Q: What are the two sequences?

A: The target is an OmpR/PhoB-type domain-containing protein from Thauera: MSFHLDLNTSTLSSSDGRNLKLPCEEALLLGQLARAPHTEFSSLALVAIVAPLGEDPELSRMHAHLYRLRQKLVALDRRMVIAPGQRLTYFYAGPAIHVTASCVGT

The starting binder is a nanobody, numbered sequentially rather than by an antibody scheme: QVQLQESGGGLEQPGGSLRLSCATSGVTPEDYIMGWYRQAPGKQRELVATFIREGITSYADFVEGRFTISRDNAKNTVYLQMNGLRPEDTAVYYCHAVDNDLLMIIQDGYWGQGTQVTVSS

Computed backbone of the complex, before any changes:
């Protein structure tokens, strides 16, 4: 089973033909996490991906994006997991996701 | 409320085996993601293995199938079975627990005090 995230269309697809359209923020977060699986990313780094500059209010919004993304990934394939790590970090654990292009202006 | 206590570290020869244990209290297994981290002298603490839920585990690339994380809910204990030990596995190993609900993460999670694993060449 292989997976592909197209950031131009914000679409996560599987080799068995399933497609999942993601909000741009969720696609950007998944793109960052999936390019380096098992690598912990700080909450601050992830906030920067989905917001220009942020303080604590931006953190809760980023966490809401991660929560919604996690639910969609598990529904697609229960092996696709975004897990919390140390010191408010997150990492992708699951089948490889091939990531193409960035989500721009959509 | 959550308490983690590691044991089972020690001195081994290359190719040897150790089983690390992490006794937990205040943990409902389905509510927490359990993990093992390690820190070698002069290095950053790094993820080794994660028990996310029954049948779903994750391992760092350097593990290369040599280690297995498992959980015994009846004993409230998480294990790291370490086989094929190498000198580069020498580190302090830490048990880690973090709430599975990302919206509830306000803190670093819970850490044990660590157990030393030494693999002599």
């Amino acid at each position: 089973m292989s997976f592909h995230l197209d950031l131009n269309t914000s679409t996560l697809s599987s080799s068995d033909g399933r497609n999942l359209k993601l909000p741009c923020e969720e696609a950007l977060l998944l793109g960052q996490l999936a390019r380096a699986p098992h690598t912990e990313f700080s909450s601050l780094a992830l906030v920067a991906i989905v917001a220009p500059l942020g303080e604590d209010p931006e953190l809760s919004r980023m966490h809401a994006h991660l929560y919604r993304l996690r639910q969609k990934l598990v529904a697609l394939d229960r092996r696709m997991v975004i897990a919390p790590g140390q010191r408010l970090t997150y990492f992708y654990a699951g089948p490889a996701i091939h990531v193409t292009a960035s989500c721009v202006g959509t | 409320q959550v308490q983690l206590q590691e044991s089972g570290g020690g001195l081994e020869q290359p190719g040897g085996s150790l089983r690390l244990s992490c006794a937990t209290s205040g943990v409902t297994p389905e509510d927490y993601i359990m993990g093992w981290y390690r820190q070698a002298p002069g290095k950053q603490r790094e993820l080794v293995a994660t028990f996310i839920r029954e049948g779903i585990t994750s391992y760092a690339d350097f593990v290369e199938g040599r280690f297995t994380i498992s959980r015994d809910n009846a004993k409230n204990t998480v294990y790291l079975q370490m086989n094929g030990l190498r000198p580069e596995d020498t580190a302090v190993y830490y048990c880690h627990a973090v709430d599975n609900d990302l919206l509830m993460i306000i803190q670093d999670g819970y850490w044990g005090q660590g157990t030393q694993v030494t693999v002599s060449s």

Q: Where is the site?

A: It spans the target's helical residues Leu66, Tyr67 and Arg70, strand residues including Val81, Ala83, Pro84, Gln86, Tyr90 and Phe91, and loop residues including His38, Glu40, Arg78 and Arg87. Every structure and binding outcome here is computed, not measured. Each mutant is compared with the reference, the best design so far.

Q: What's p.His96Thr, in CDR3, likely to do to binding?

A: Likely diminish it. The binder's His96 only grazes target Gly85 and Gln86, yet with threonine the complex cannot be modelled reliably. Such light contact doesn't explain the loss.

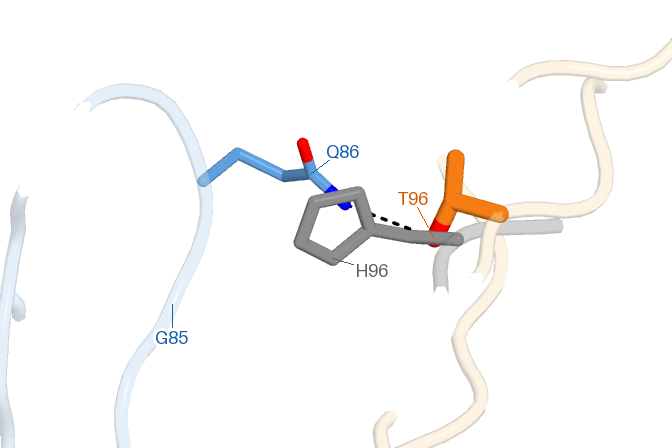
The p.His96Thr mutation near target Gly85 and Gln86, with the old side chain gray, the new one orange and target residues blue. Throughout, dashed lines are the polar contacts of just the one model drawn; the description keeps to bonds found in a majority of the models.

Q: Is the interaction with the target likely to be reinforced by p.Ile52Trp, in CDR2?

A: No, likely severely undermined. Isoleucine rests against target Val81, a natural hydrophobic pairing, whereas the mutant has no dependable binding pose. The indole may be too bulky.

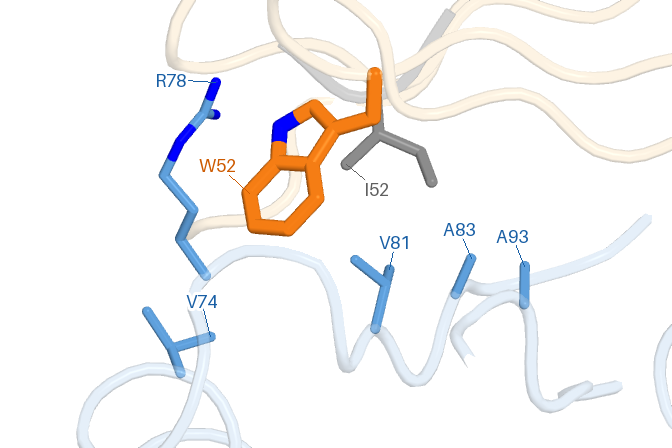
The p.Ile52Trp mutation with target Val74, Arg78, Val81, Ala83 and Ala93.

Q: Is p.Ser58Asp, in CDR2, expected to be affinity-enhancing or affinity-reducing?

A: Expected to be strongly reducing. Serine hydrogen-bonds to target His38, and aspartate leaves the binder's placement uncertain. A carboxylate is costlier to strip of water and cannot donate a hydrogen bond, either of which might matter.

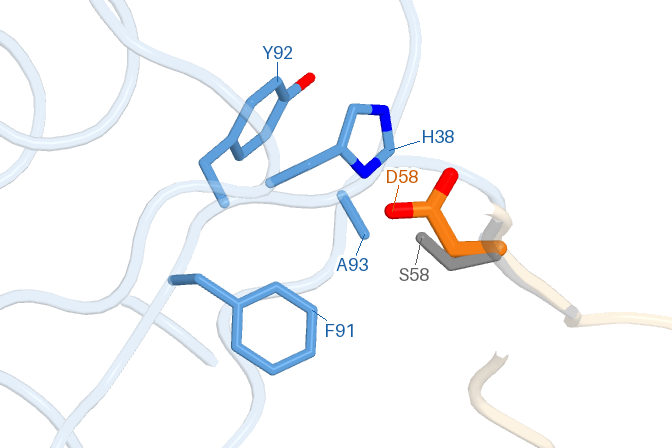
The p.Ser58Asp mutation, overlaid on the reference pose, with target His38 and Phe91.

Q: What's p.Ile56Gly, in CDR2, likely to do to binding?

A: Likely diminish it sharply. Isoleucine lies against target Arg78, and no convincing pose emerges without it. Glycine removes that packing surface and may also loosen the loop.

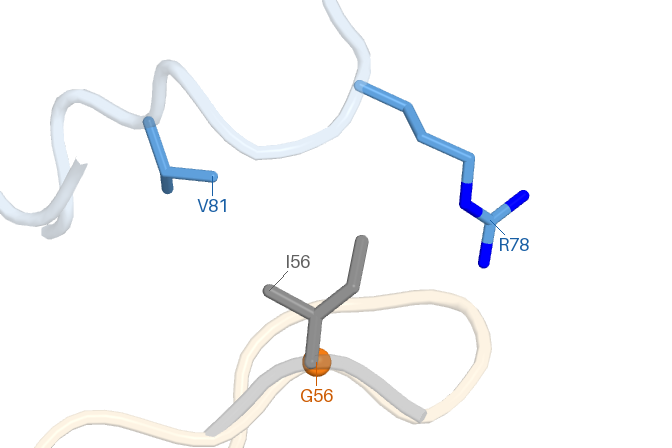
The p.Ile56Gly mutation, overlaid on the reference pose, with target Arg78 and Val81.

Q: Is the interaction likely to be reinforced by p.Ile33Lys, in CDR1?

A: No, likely badly undermined. Isoleucine covers target Ala83 and Pro84, while the lysine mutant cannot be placed with confidence. That nonpolar patch presumably offers a charge little compensation.

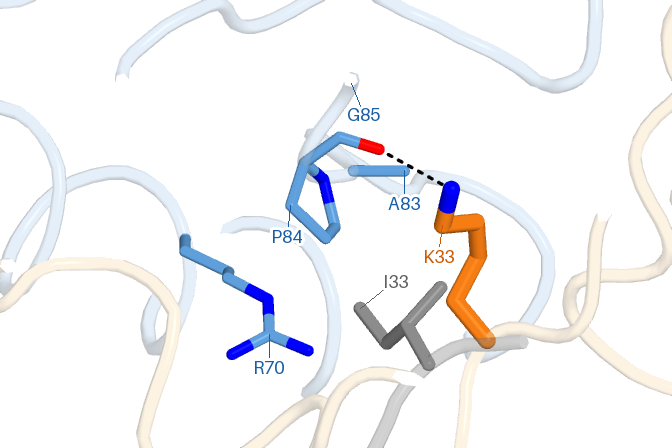
The p.Ile33Lys mutation with target Arg70, Ala83, Pro84 and Gly85.

Q: Is p.Ile52Arg expected to enhance or reduce affinity?

A: Expected to reduce it greatly. As with tryptophan, the fit against target Val81 gives way to an unreliable model. Both replacements are larger than isoleucine, and arginine also brings charge to a hydrophobic spot.

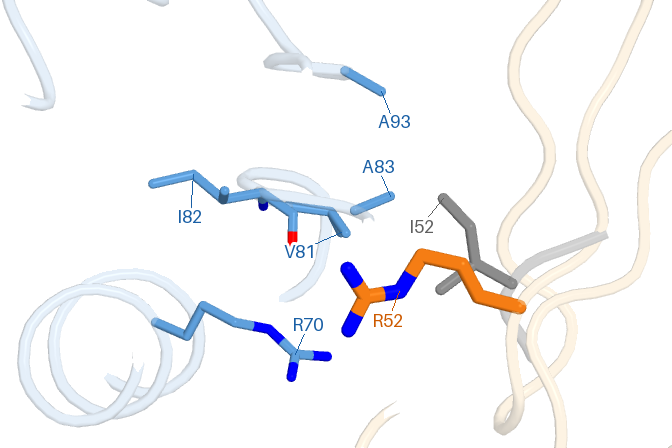
The p.Ile52Arg mutation, overlaid on the reference pose, with target Arg70, Val81 and Ala83.

Q: What's p.Ile105Glu, in CDR3, likely to do to binding?

A: Likely enhance it, and this mutant becomes the reference. Isoleucine packs against target Pro84, whereas glutamate merely brushes target Tyr90. The binder's Asp108 also loses its hydrogen bond to the backbone of target Arg87. The contacts don't account for the gain.

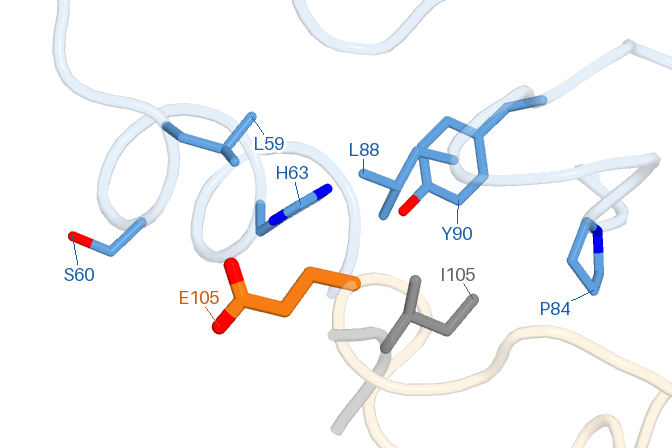
The p.Ile105Glu mutation with target Ser60, His63, Pro84 and Tyr90.

Q: Is the interaction likely to be reinforced by p.His96Asn?

A: No, likely severely undermined. The faint contact with target Gly85 and Gln86 again gives way to an uncertain pose. Since neither threonine nor asparagine substitutes well, the histidine ring may support the binder's own shape.

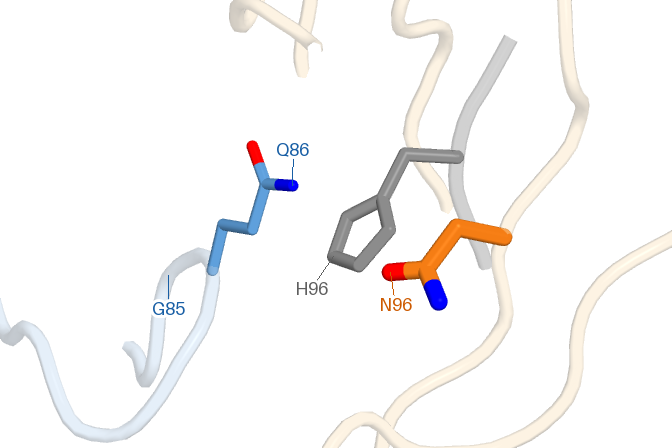
The p.His96Asn mutation with target Gly85 and Gln86.

Q: Is p.Gly109Glu, in CDR3, expected to be affinity-enhancing or affinity-reducing?

A: Expected to be enhancing, so it joins Glu105 in the reference. Glycine has no lasting contact, but glutamate leans on target Arg87 and hydrogen-bonds to its backbone, a plausible source of the gain. Elsewhere, binder Ile52 picks up target Ala83, while binder Arg45 loses its backbone hydrogen bond to target Gln86.

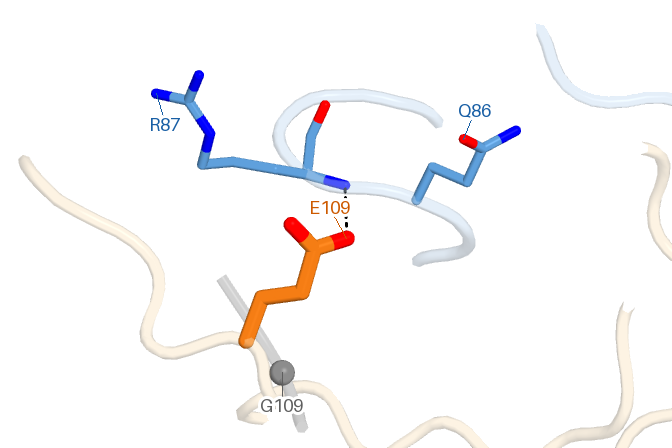
The p.Gly109Glu mutation with target Gln86 and Arg87.

Q: What's p.Ile56Phe likely to do to binding?

A: Likely diminish it. In the current reference, isoleucine sits against target Arg79. Phenylalanine keeps that contact and reaches target Val81 and Ala93, and binder Gln107 gains a backbone hydrogen bond to target Arg87. The extra contacts don't explain the decline, though with glycine also unfavorable, a medium size may fit best.

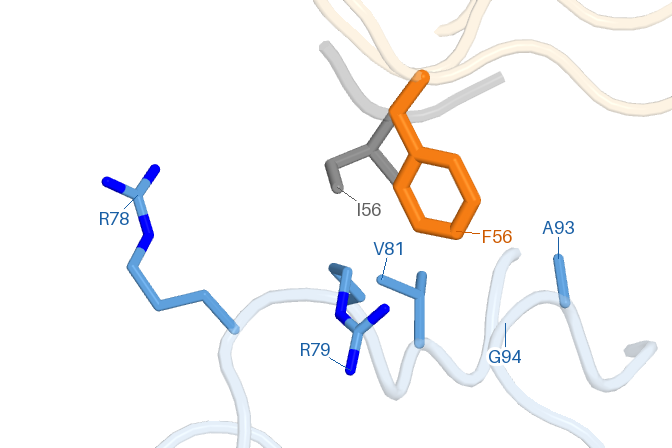
The p.Ile56Phe mutation with target Arg78, Arg79, Val81 and Ala93.

Q: Is the interaction likely to be reinforced by p.Tyr59Leu, in CDR2?

A: No, likely left as is, and the reference stays. Tyrosine and leucine both just skim target His38, so the ring apparently contributes little.

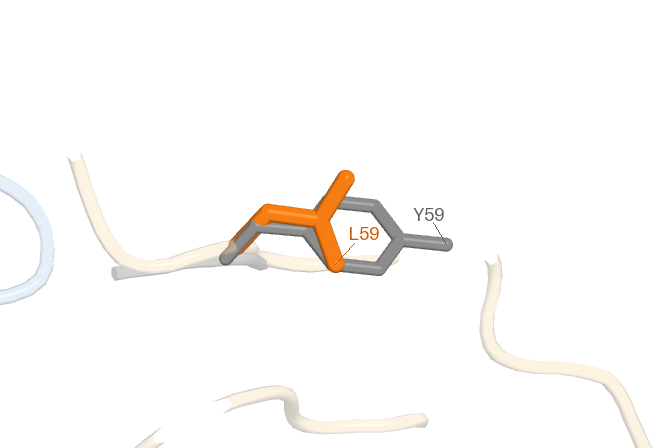
The p.Tyr59Leu mutation, with no target residue near enough to draw.

Q: Is p.Val98Met, in CDR3, expected to enhance or reduce affinity?

A: Expected to do neither, so valine stays. Methionine preserves valine's contact with target Pro84 and extends to target Gln86 and Arg87, while binder Gln107 gains a backbone hydrogen bond to that arginine. The flexible chain seems to be accommodated without net benefit.

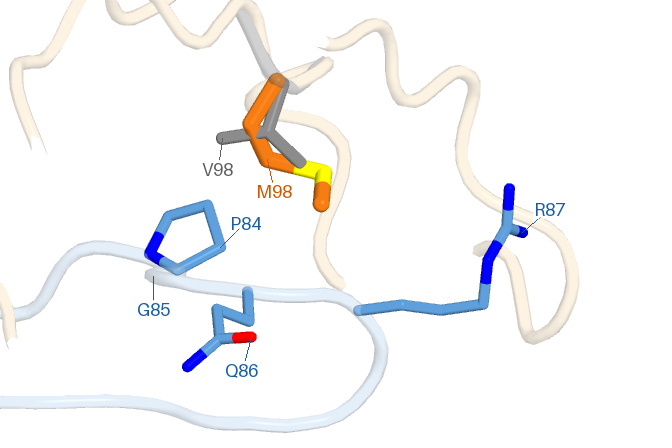
The p.Val98Met mutation with target Pro84, Gly85, Gln86 and Arg87.

Q: What's p.Ile52Gln likely to do to binding?

A: Likely diminish it. Isoleucine touches target Val81 and Ala83, but glutamine keeps only Val81. Binder Ser58 loses its hydrogen bond to target His38, and binder Asn100 its backbone bond to target Arg70. New contacts, including a backbone bond from binder Tyr59 to target His38, apparently don't compensate. Together with tryptophan and arginine, this suggests a compact hydrophobe belongs here.

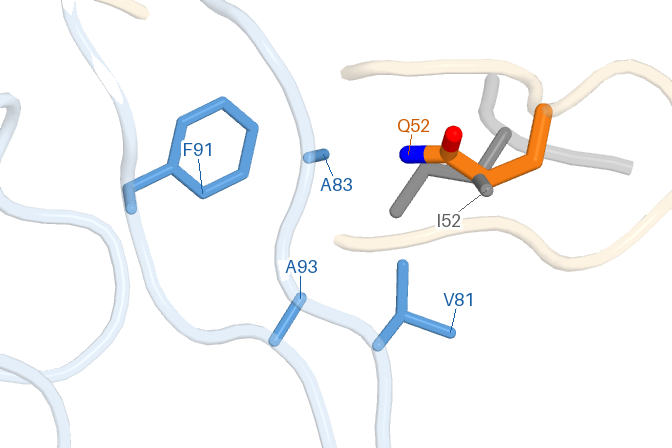
The p.Ile52Gln mutation with target Val81, Ala83, Phe91 and Ala93.

Q: Is the interaction likely to be reinforced by p.Gln107Arg, in CDR3?

A: Yes, likely reinforced, and the mutation is carried forward. Glutamine hydrogen-bonds to the backbone of target Leu88. Arginine instead lies along target Leu88 and Tyr90 and hydrogen-bonds to the tyrosine, so its long stem and polar tip probably both help. Binder His96 now packs against target Gln86, and binder Leu102 against target Tyr67, although binder Glu109 stops leaning on target Arg87.

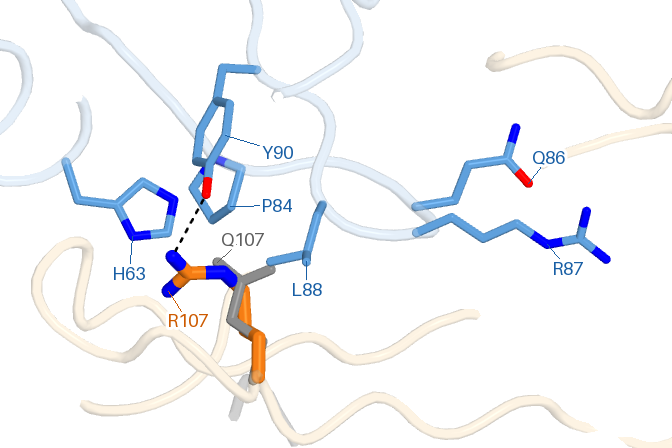
The p.Gln107Arg mutation with target Pro84, Arg87, Leu88 and Tyr90.

Q: Is p.Thr50Lys, in CDR2, expected to be affinity-enhancing or affinity-reducing?

A: Expected to be reducing. Lysine keeps threonine's contact with target Phe91 and adds a salt bridge to target Glu40. However, binder Leu47 comes away from both residues, and binder Tyr37 loses its hydrogen bond to the backbone of target Gln86. Displacing these framework contacts may cost more than the additions return.

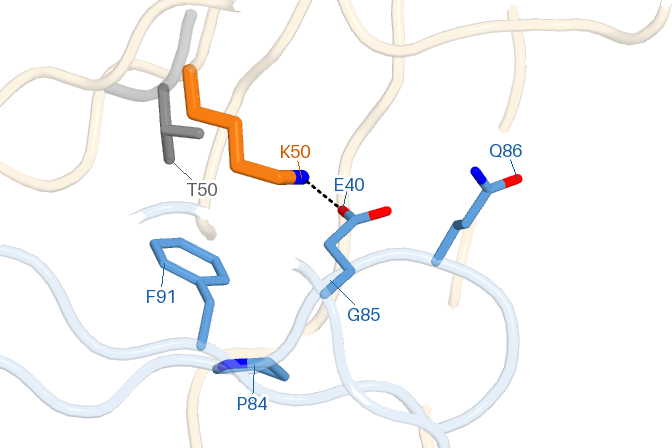
The p.Thr50Lys mutation with target Glu40, Gln86 and Phe91.

Q: What's p.Val98Leu likely to do to binding?

A: Likely diminish it sharply. Leucine still meets target Pro84, but binder His96 separates from target Gln86, and binder Leu102 from target Leu66 and Tyr67, despite gains elsewhere. Because methionine is tolerated, size alone is an unlikely cause. Leucine's branch, farther out than valine's, may push CDR3 out of position.

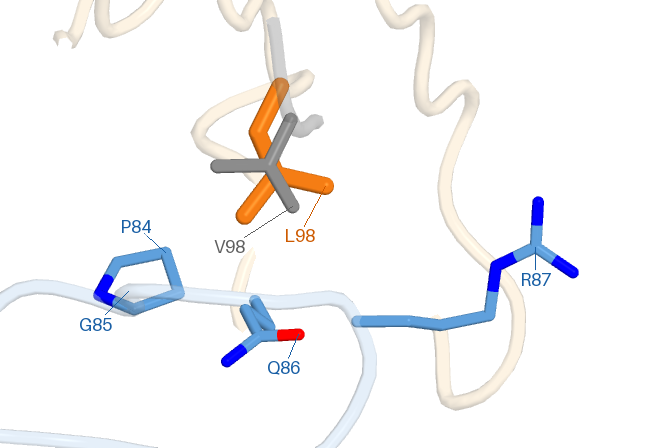
The p.Val98Leu mutation with target Pro84, Gly85, Gln86 and Arg87.

Q: Is the interaction likely to be reinforced by p.Met104Leu, in CDR3?

A: No, likely left as is, so methionine stays. It hardly touches target His63, whereas leucine makes a backbone hydrogen bond to that residue. The new bond evidently adds little overall.

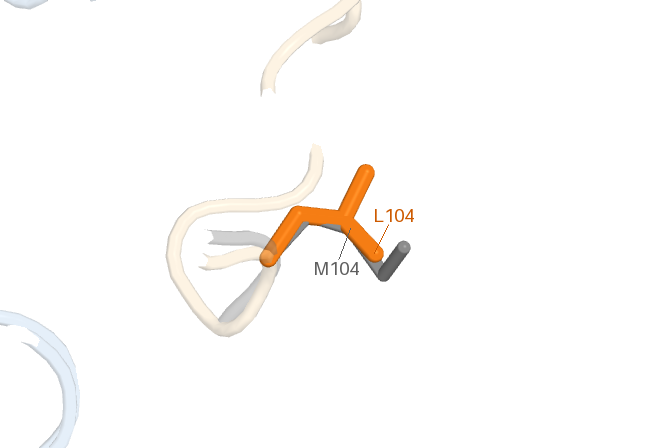
The p.Met104Leu mutation, with no target residue near enough to draw.

Q: Is p.Tyr59His expected to enhance or reduce affinity?

A: Expected to do neither, and the reference is unchanged. Histidine, like tyrosine and leucine, only grazes target His38, suggesting a permissive position. Binder Arg107 slips off target Leu88 without evident cost.

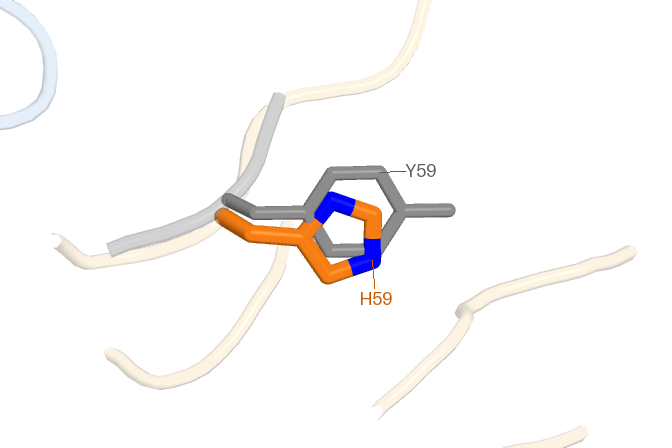
The p.Tyr59His mutation, with no target residue near enough to draw.

Q: What's p.Thr50Trp likely to do to binding?

A: Likely diminish it. Tryptophan spreads beyond target Phe91 to His38 and Glu40, but binder Leu47 again loses target Glu40 and Phe91, and binder Ile52 shifts from target Ala83 to Phe91. Lysine and tryptophan differ chemically yet displace the same neighbor, which points to crowding.

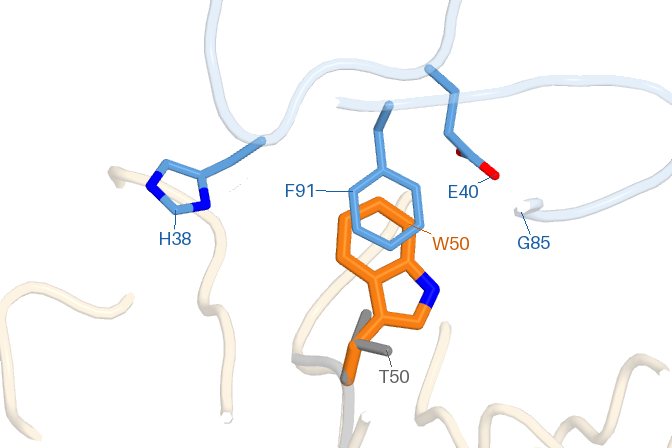
The p.Thr50Trp mutation with target His38, Glu40, Gly85 and Phe91.

Q: Which design comes out best overall?

A: The one carrying p.Ile105Glu, p.Gly109Glu and p.Gln107Arg, all in CDR3. It has a confidently modelled interface and is predicted to bind far better than the starting nanobody: QVQLQESGGGLEQPGGSLRLSCATSGVTPEDYIMGWYRQAPGKQRELVATFIREGITSYADFVEGRFTISRDNAKNTVYLQMNGLRPEDTAVYYCHAVDNDLLMEIRDEYWGQGTQVTVSS

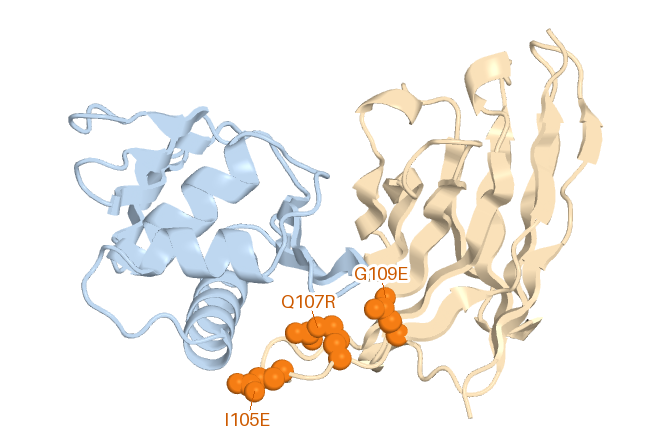
The whole final complex, with the target pale blue, the binder pale orange and the side chains that differ from the start as orange spheres.

Q: What does this target want from a binder?

A: The predictions favor medium-sized aliphatic side chains at binder positions 33, 52 and 56, covering target Pro84, Val81, Ala83 and the arginines at 78 and 79. They favor small residues at binder 50 and 58, threonine against target Phe91 and serine bonded to target His38, and they favor keeping His96 and Val98 in CDR3.

Further along that loop, long charged side chains are preferred: Arg107 against target Leu88 and Tyr90, Glu109 bonded to the backbone of target Arg87, and Glu105, which ends up against target Ser60 but whose benefit remains unexplained.

The modelled interface also rests on positions that no mutant tests. Framework Tyr37, Arg45, Leu47 and Trp111 engage target Glu40, Gln86 and Phe91, while binder Asn100, Leu102 and Leu103 hold the target helix at Leu66, Tyr67 and Arg70. Binder positions 59 and 104 tolerate the changes tried.

The predictions disfavor charge at binder 33, 52 and 58, bulk at 50, 52 and 56, glutamine at 52, glycine at 56, small polar replacements at 96 and leucine at 98. Even a new salt bridge or wider packing can lower predicted affinity when it displaces existing contacts.